# Designing an antibody against Cox17

The target is Aspergillus Cox17, a copper chaperone for cytochrome c oxidase. The site is a helical surface and its flanking loops.

Target sequence: MSWLFGSSKPESAPAAAPTESAAPAEKPKPCCVCKTEKTARDDCMLFSKTDDPTQECKSMIDQYKACMAGYGFKV

Starting antibody Fv: VH: QVQLVQSGAEVKKPGASVKVSCKAFGYIGTRTIVHWVRQAPGQGLEWVGWINDYSDRTKYAQKFQGRVTMTRDTSISTAYMELSRLRSDDTAVYYCARFPGSRSPYGLDVWGQGTMVTVSS VL: DIQMTQSPSSVSASVGDRVTIACRASQDDFDDANWYQQRPGKAPQLLIYADHILMSGVPSRFSGSGSGTDFTLTINSLQPEDFATYYCQQYDIVLITFGGGTKLEIK

Folding the sequences together gives this model.
């Protein structure tokens, strides 16, 4: 039962290092994707009440990184 | 609707300090940032730092770290910038400007009129 | 930190001319650019944000565009009130950086 509702993470993840494949025909520019996630991160960093906003804003930093990684951009 | 009004011009000697005020008129929101930007005569814009109107957090340009202090008094809707150990190359017009955060526009949308600070012996 | 290189540093033009001002970021921080106009003796004013969105009251002869690290401001059919200094600006998370400025003078 639980295996049927588990994560969709592939077990074949240990494949060889990714090769540079042809880019998608309509790959968006980095400026133009994940804007909601970027705005959330930036606002959290700007309006944090703590001396270490990276800790407070970790969830939003990670969400922006994950969104950008989905388009192939390293943040 | 929103207006920033700054204190008047200052003439200072090297080694002194200056404190410039920036009073907001109209509703500026509950989560805004006041930036300070200076401009030496005939030169471009130079960012000094910001103060978060929500929490008093500040960030200063590295060049000014240790010489600048930004504060606010929310009871009178006023932000302050104090620059210490003044040098002749601190002579500039000092502007305050509002950044409304993630709201449109995403930029410094309201500016004060500027405060001329002259440092001369 | 990101540096913004603005060119040209000055340009002489006539009323009715078309002018293009360029700004280049030292690295792609995936941010839009803003543009400010500063008339002589006045505070800067936000002209364009998000590369291309005009502030309320800005005439349609102004336009902006951006791609990667390259940003442009174009003024079609210059008017006497357009002779000013123009600055580009970008954010680096909690820091901001201005370009060096472009002074647009009457020829």
């Amino acid at each position: 039962m639980s295996w049927l509702f588990g994560s969709s993470k592939p077990e074949s993840a240990p494949a060889a290092a990714p090769t540079e494949s042809a880019a998608p025909a309509e790959k968006p520019k980095p400026c133009c994707v994940c804007k909601t996630e970027k705005t959330a991160r930036d606002d959290c960093m700007l309006f944090s009440k703590t001396d270490d906003p990276t800790q407070e804003c970790k969830s939003m930093i990670d969400q922006y990184k994950a969104c950008m990684a989905g388009y192939g951009f390293k943040v | 609707q929103v207006q920033l009004v700054q204190s008047g011009a200052e003439v200072k000697k090297p080694g002194a300090s200056v404190k410039v005020s920036c009073k907001a008129f109209g509703y500026i929101g509950t989560r805004t940032i006041v930036h300070w930007v200076r401009q030496a005569p005939g030169q471009g814009l130079e960012w000094v730092g910001w103060i978060n109107d929500y929490s008093d957090r500040t960030k200063y340009a590295q060049k000014f770290q240790g010489r600048v202090t930004m504060t606010r008094d929310t009871s009178i809707s006023t932000a302050y910038m104090e620059l210490s150990r003044l040098r002749s190359d601190d002579t500039a017009v000092y502007y305050c400007a509002r950044f409304p955060g993630s709201r449109s526009p995403y930029g410094l949308d309201v500016w004060g009129q500027g405060t001329m600070v002259t440092v001369s012996s | 930190d990101i540096q913004m290189t603005q060119s040209p540093s000055s340009v002489s033009a006539s009323v009715g001319d078309r002018v293009t001002i360029a700004c280049r970021a030292s690295q792609d921080d995936f941010d839009d650019a803003n543009w400010y106009q500063q008339r002589p003796g006045k505070a800067p004013q936000l002209l364009i944000y998000a590369d291309h969105i005009l502030m309320s009251g800005v005439p349609s002869r102004f336009s902006g565009s951006g791609s990667g690290t390259d940003f442009t401001l174009t003024i079609n059919s210059l008017q006497p009130e357009d002779f000013a200094t123009y600055y580009c600006q970008q954010y680096d998370i909690v820091l901001i950086t201005f370009g060096g400025g472009t002074k647009l003078e009457i020829k």

All structures and outcomes here are computed predictions, unverified by experiment. Numbering is sequential along each chain. Antibody residues carry VH or VL, and all others belong to Cox17.

Initially, VH gathers around Leu46 and Phe47 and hydrogen-bonds to the nearby backbone, while VL reaches Pro30, Lys38 and Met45.

## 1. VH T32Y, VH F99H, VL D32P

VH Thr32 grazes Phe47, VH Phe99 grazes Leu46, and VL Asp32 just reaches Cys31 and Lys35. Would you expect these mutations to leave Cox17 bound more firmly?

Yes, the predicted hold is firmer, and this variant becomes the current lead. VL Pro32 rests against Cys31 and VL Phe30 adds Lys74, while neither VH mutation gains a contact. Proline may suit cysteine better than a charged side chain does, though its contribution is not isolated.

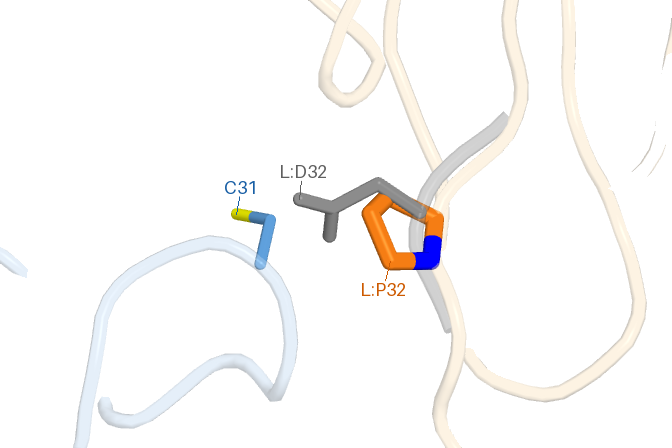
VL D32P beside Cys31, with the old side chain gray, the new one orange and the target blue. Here and below, any dashes link polar atoms that lie close in one sampled model; the text follows the consensus of the predictions, so the two can differ.

## 2. VH R57K, VH G101S, VH Y106H

VH Arg57 hydrogen-bonds to the backbone of Met45, Leu46 and Ser48, VH Gly101 skims Leu46 and Phe47, and VH Tyr106 bonds to Asp42. True or false: this variant binds less tightly than the current lead?

True, by prediction, so it is dropped. No reliable pose emerges, but lysine plausibly cannot reproduce arginine's spread of hydrogen bonds.

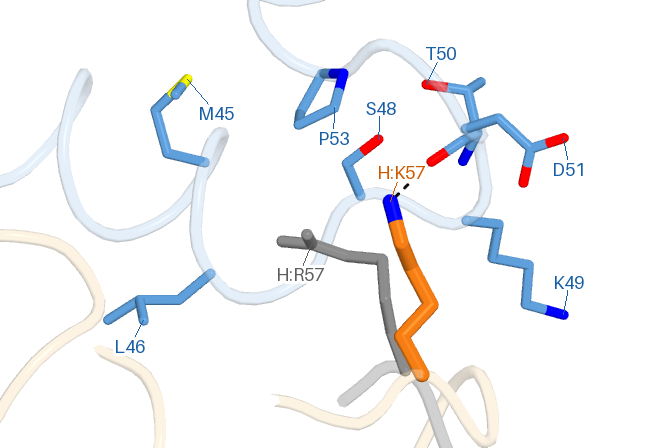
VH R57K near Met45, Leu46, Ser48 and Thr50.

## 3. VH Y106F, VL F30H, VL Y91G

VH Tyr106 bonds to Asp42, VL Phe30 nestles among Pro30, Phe73, Lys74 and Val75, and VL Tyr91 has no stable partner. Are these mutations likely to reinforce the interaction?

No, they are predicted to undermine it, and the lead stands. The pose is uncertain, but losing a bonding hydroxyl or putting polar histidine in a greasy patch could each cost something.

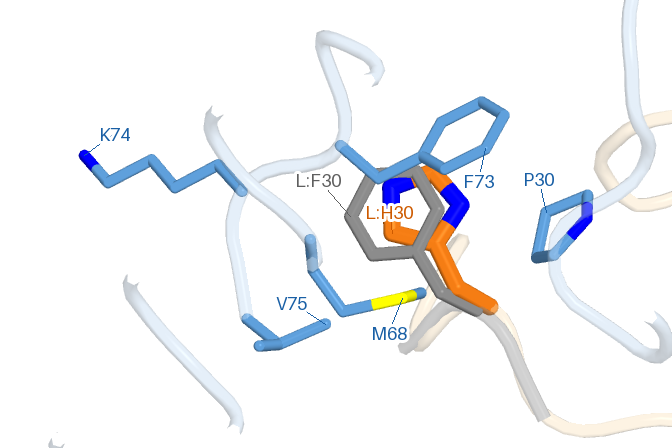
VL F30H near Pro30, Phe73, Lys74 and Val75.

## 4. VH G101S, VH S102G, VL I53E

VH Gly101 skims Leu46 and Phe47, VH Ser102 touches Thr39 and bonds to Asp43, and VL Ile53 makes no lasting contact. Is this variant worse at binding?

No, it is predicted to be better and becomes the lead. VH Ser101 meets Phe47, and VH Gly102 bonds to Asp43 through its backbone. Asp42 trades its bond with VH Tyr106 for bonds with VH Ser104 and VL Tyr91. Moving the serine may let CDR-H3 fit the helix more closely.

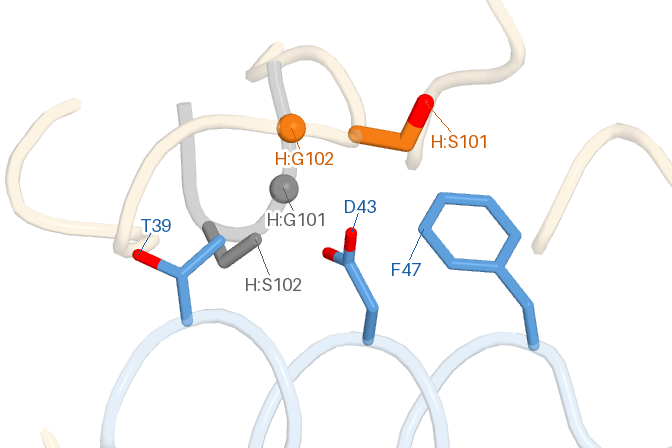
VH S102G and G101S with Thr39, Asp43 and Phe47.

## 5. VH R31E, VH Y32I, VL V94L

VH Arg31 lies against Phe47, which VH Tyr32 brushes, and VL Val94 grazes Leu46. True or false: these mutations change binding very little?

False; predicted binding deteriorates, and they are discarded. The new residues make similar contacts, but hydrogen bonds from VH Ser55 to Ser48 and VL Tyr91 to Asp42 disappear. Glutamate may also be unwelcome near the acidic Asp43.

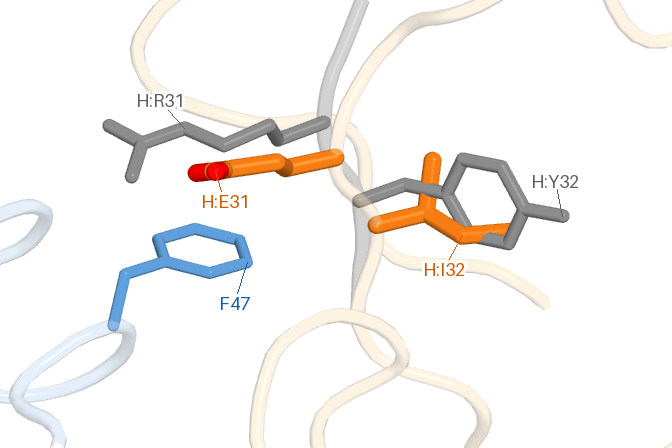
VH R31E and Y32I beside Phe47.

## 6. VH D53L, VH G102A, VL I93V

VH Asp53 just reaches Phe47, the VH Gly102 backbone bonds to Asp43, and VL Ile93 leans on Arg41 and Met45. Do these mutations damage binding?

They do; modelled binding suffers badly, and the lead is unchanged. Without a dependable pose the cause is unclear, although altered loop shapes are a possibility.

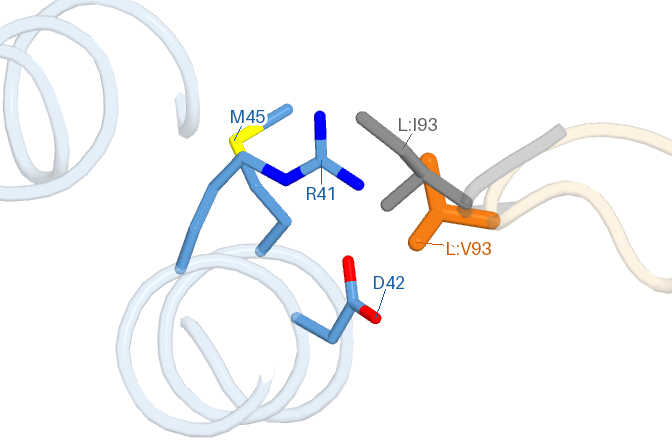
VL I93V near Arg41, Asp42 and Met45.

## 7. VH Y54E, VL Y91F, VL V94M

VH Tyr54 rests on Lys49, VL Tyr91 bonds to Asp42, and VL Val94 grazes Leu46. Do you think this variant holds Cox17 more firmly?

Yes, it is computed to, and it takes the lead. VL Met94 spans Met45, Leu46 and Pro53, while VH Glu54 only brushes Phe47 and VL Phe91 lacks the Asp42 bond. Methionine's flexible reach into a hydrophobic patch may outweigh the lost tyrosine contacts.

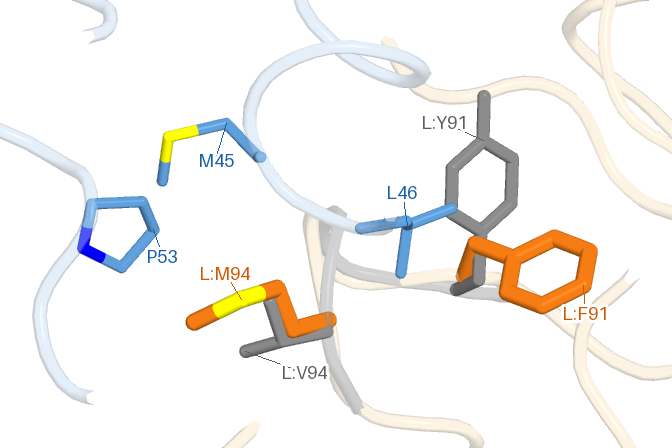
VL V94M and Y91F with Met45, Leu46 and Pro53.

## 8. VH G26F, VH S55D, VH R57L

VH Gly26 has no stable partner, VH Ser55 touches Lys49, and VH Arg57 bonds to the backbone of Met45, Leu46, Ser48 and Thr50. True or false: this variant binds less tightly?

True, far less tightly in the prediction, so it is rejected. VH Asp55 and VH Leu57 merely skim the target, and VH Gly102 loses Asp43. Leucine's side chain cannot donate hydrogen bonds, which probably explains much of the loss.

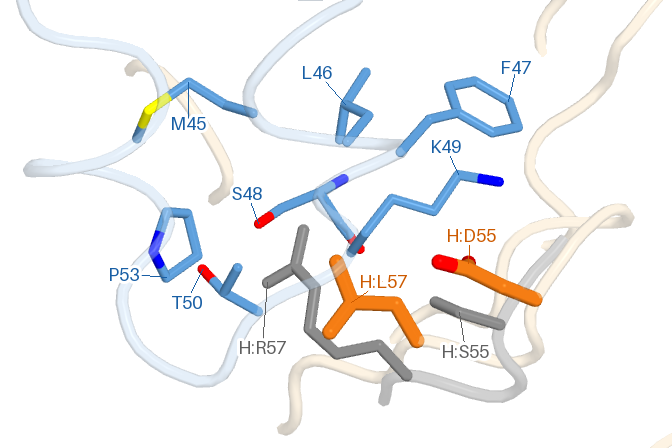
VH R57L and S55D along Met45 to Thr50.

## 9. VH D53V, VL F30E

VH Asp53 brushes Phe47, and VL Phe30 contacts Pro30, Phe73, Lys74 and Val75. Is this pair likely to reinforce the interaction?

No, it is expected to undermine it severely, and the lead stays. The pose shifts, VL Glu30 gives up Lys74, and VH Ile33 loses Leu46. A carboxylate probably suits the mostly nonpolar patch poorly, though VH Val53 may share the blame.

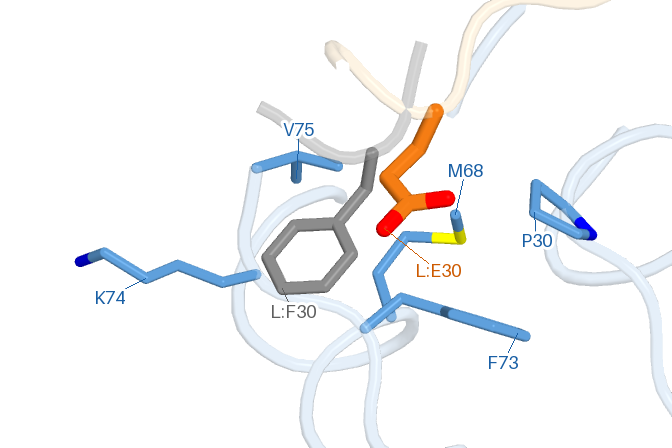
VL F30E near Pro30, Phe73, Lys74 and Val75.

## 10. VH G29Y, VH S55G, VH R57K

VH Gly29 makes no lasting contact, VH Ser55 touches Lys49, and VH Arg57 grips the target's backbone. Is this variant a worse binder than the current lead?

Yes, it is predicted to be much worse and is set aside. It cannot be placed reliably, but lysine again accompanies a loss, suggesting that positive charge alone cannot replace VH Arg57.

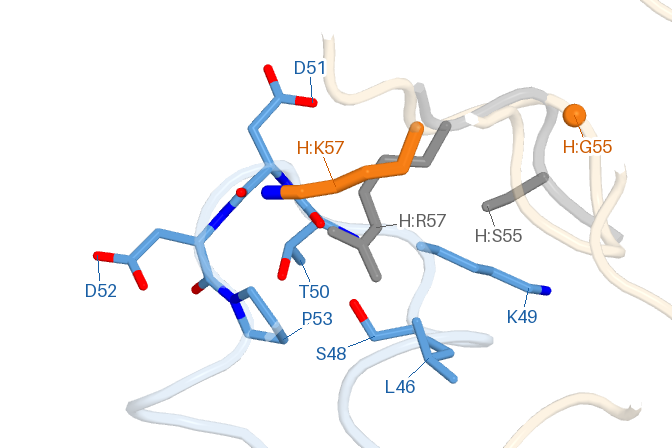
VH R57K and S55G near Leu46 and Ser48 to Pro53.

## 11. VH G29S, VH D53M

VH Gly29 has no regular partner, and VH Asp53 only grazes Phe47. True or false: these mutations hardly change binding?

False; computed binding deteriorates, so neither is kept. Neither new residue engages Cox17, yet VH Ile33 loses Leu46, as in the variant containing VH D53V. VH Asp53 may help position the neighbouring loops.

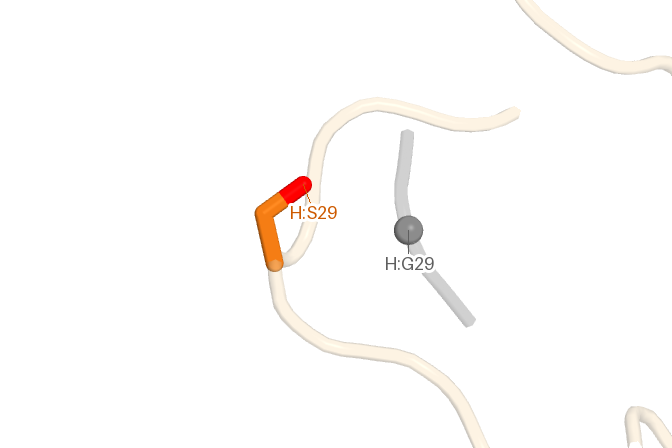
VH G29S, with no target residue close enough to draw.

## 12. VH V34I, VL I93L

VH Val34 makes no consistent contact, and VL Ile93 leans on Met45. Would you judge these mutations damaging to binding?

They are not; predicted binding improves, and this variant becomes the lead. Neither new residue touches Cox17 steadily, so the contacts do not explain the gain.

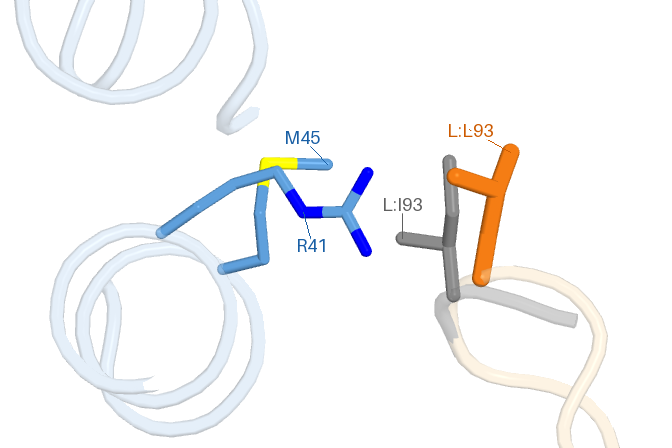
VL I93L near Arg41 and Met45.

## 13. VH I33V, VH S104P, VL H52D

VH Ile33 covers Leu46 and Phe47, VH Ser104 bonds to Thr39 and Asp42, and VL His52 skims Cys31 and Cys32. Would you expect a firmer hold on Cox17?

No, the modelled hold is far weaker, and the lead remains. VH Val33 keeps both partners, but VH Pro104 disengages, VH Gly102 loses Asp43 and VH Pro105 loses Lys38. Proline lacks serine's hydroxyl and backbone NH, and new contacts, including a salt bridge from VH Arg57 to Asp51, apparently cannot compensate.

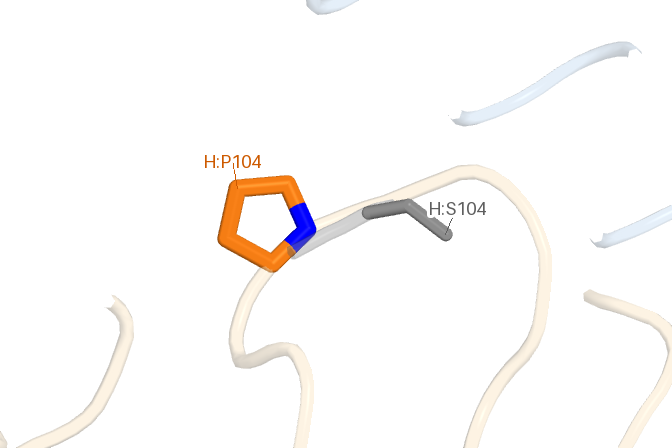
VH S104P in close-up.

## 14. VH W50V, VH R57H

VH Trp50 presses on Leu46, and VH Arg57 bonds to the backbone of Met45, Ser48 and Thr50. True or false: this variant binds less tightly?

True; predicted binding falls sharply, and it is dropped. No trustworthy pose is found, but both replacements are probably too short to preserve those contacts.

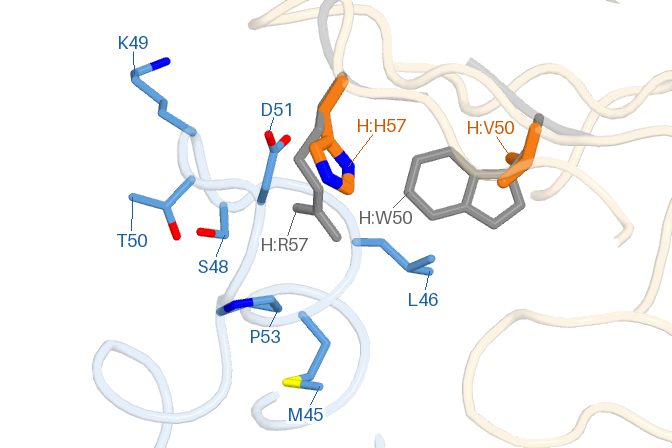
VH R57H and W50V near Met45, Leu46, Ser48 and Thr50.

## 15. VH I33L, VH N52D, VH D53S

VH Ile33 covers Leu46 and Phe47, VH Asn52 bonds to the Leu46 backbone, and VH Asp53 brushes Phe47. Is the interaction likely to be reinforced?

No, it is predicted to weaken greatly, and the lead holds. The pose is unresolved, though aspartate's inability to donate asparagine's hydrogen bond is one plausible cause.

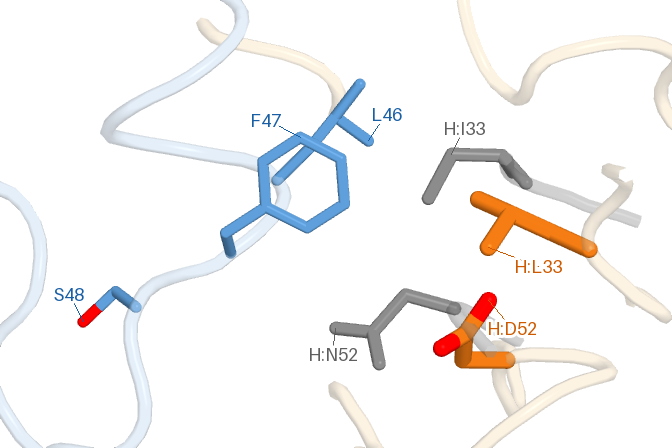
VH N52D and I33L beside Leu46, Phe47 and Ser48.

## 16. VH S101R, VL F30L, VL D51T

VH Ser101 touches Phe47, VL Phe30 contacts Pro30 and Phe73 to Val75, and VL Asp51 meets Cys31. Is this variant worse at binding?

Yes, far worse by prediction, so it is discarded. The antibody shifts: VL Leu30 holds only Pro30 and Met68, and VL Thr51 scarcely reaches Cys31. VH Arg101 settles against Asp43, which loses its salt bridge with VH Arg31. The missing aromatic ring and the bulky arginine may both contribute.

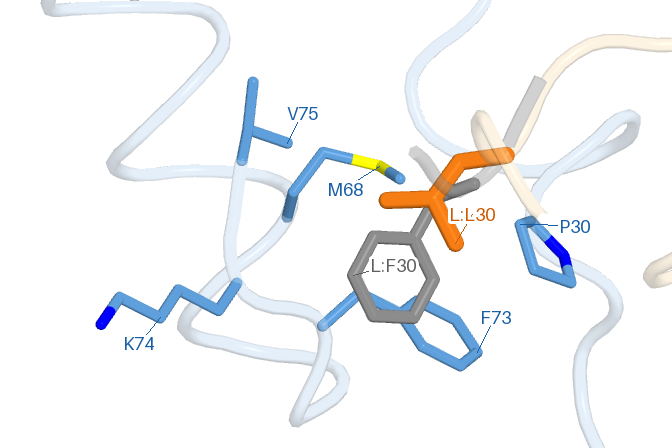
VL F30L near Pro30, Met68, Phe73 and Val75.

## What Cox17 wants from a binder

Variant 12 is the best overall, predicted to bind far better than the start, with moderate confidence in its interface. It carries VH T32Y, V34I, Y54E, F99H, G101S and S102G, plus VL D32P, I53E, Y91F, I93L and V94M.

Final sequence: VH: QVQLVQSGAEVKKPGASVKVSCKAFGYIGTRYIIHWVRQAPGQGLEWVGWINDESDRTKYAQKFQGRVTMTRDTSISTAYMELSRLRSDDTAVYYCARHPSGRSPYGLDVWGQGTMVTVSS VL: DIQMTQSPSSVSASVGDRVTIACRASQDDFDPANWYQQRPGKAPQLLIYADHELMSGVPSRFSGSGSGTDFTLTINSLQPEDFATYYCQQFDLMLITFGGGTKLEIK

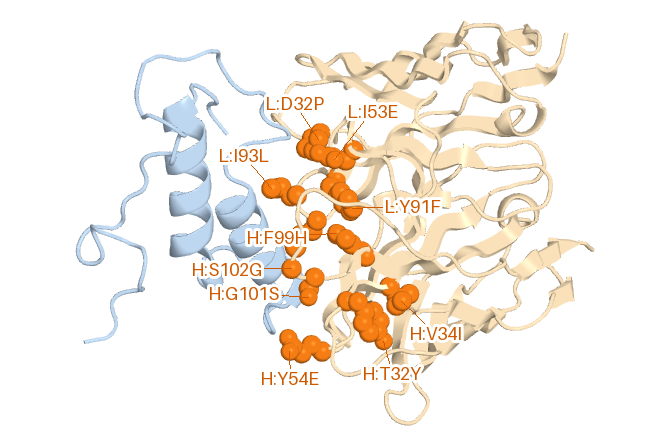
The final complex, with Cox17 pale blue, the antibody pale orange and mutated side chains as orange spheres.

Because mutations came in groups, individual preferences are inferences. The predictions favor hydrophobic cover for the Met45, Leu46 and Phe47 patch from VH Ile33, VH Trp50 and VL Met94, with VH Asn52 and VH Arg57 donating hydrogen bonds to the target's backbone. Along the helix, they favor small residues at VH 101, 102 and 104, and salt bridges from VH Arg31 to Asp43 and VL Asp31 to Lys38. Aromatic VL Phe30 suits the patch around Pro30 and Phe73, with VL Pro32 against Cys31.

They disfavor replacing VH Arg57, even with lysine, losing the ring at VL 30 or making it polar, putting proline at VH 104, and changing VH Asp53, however little it touches the target.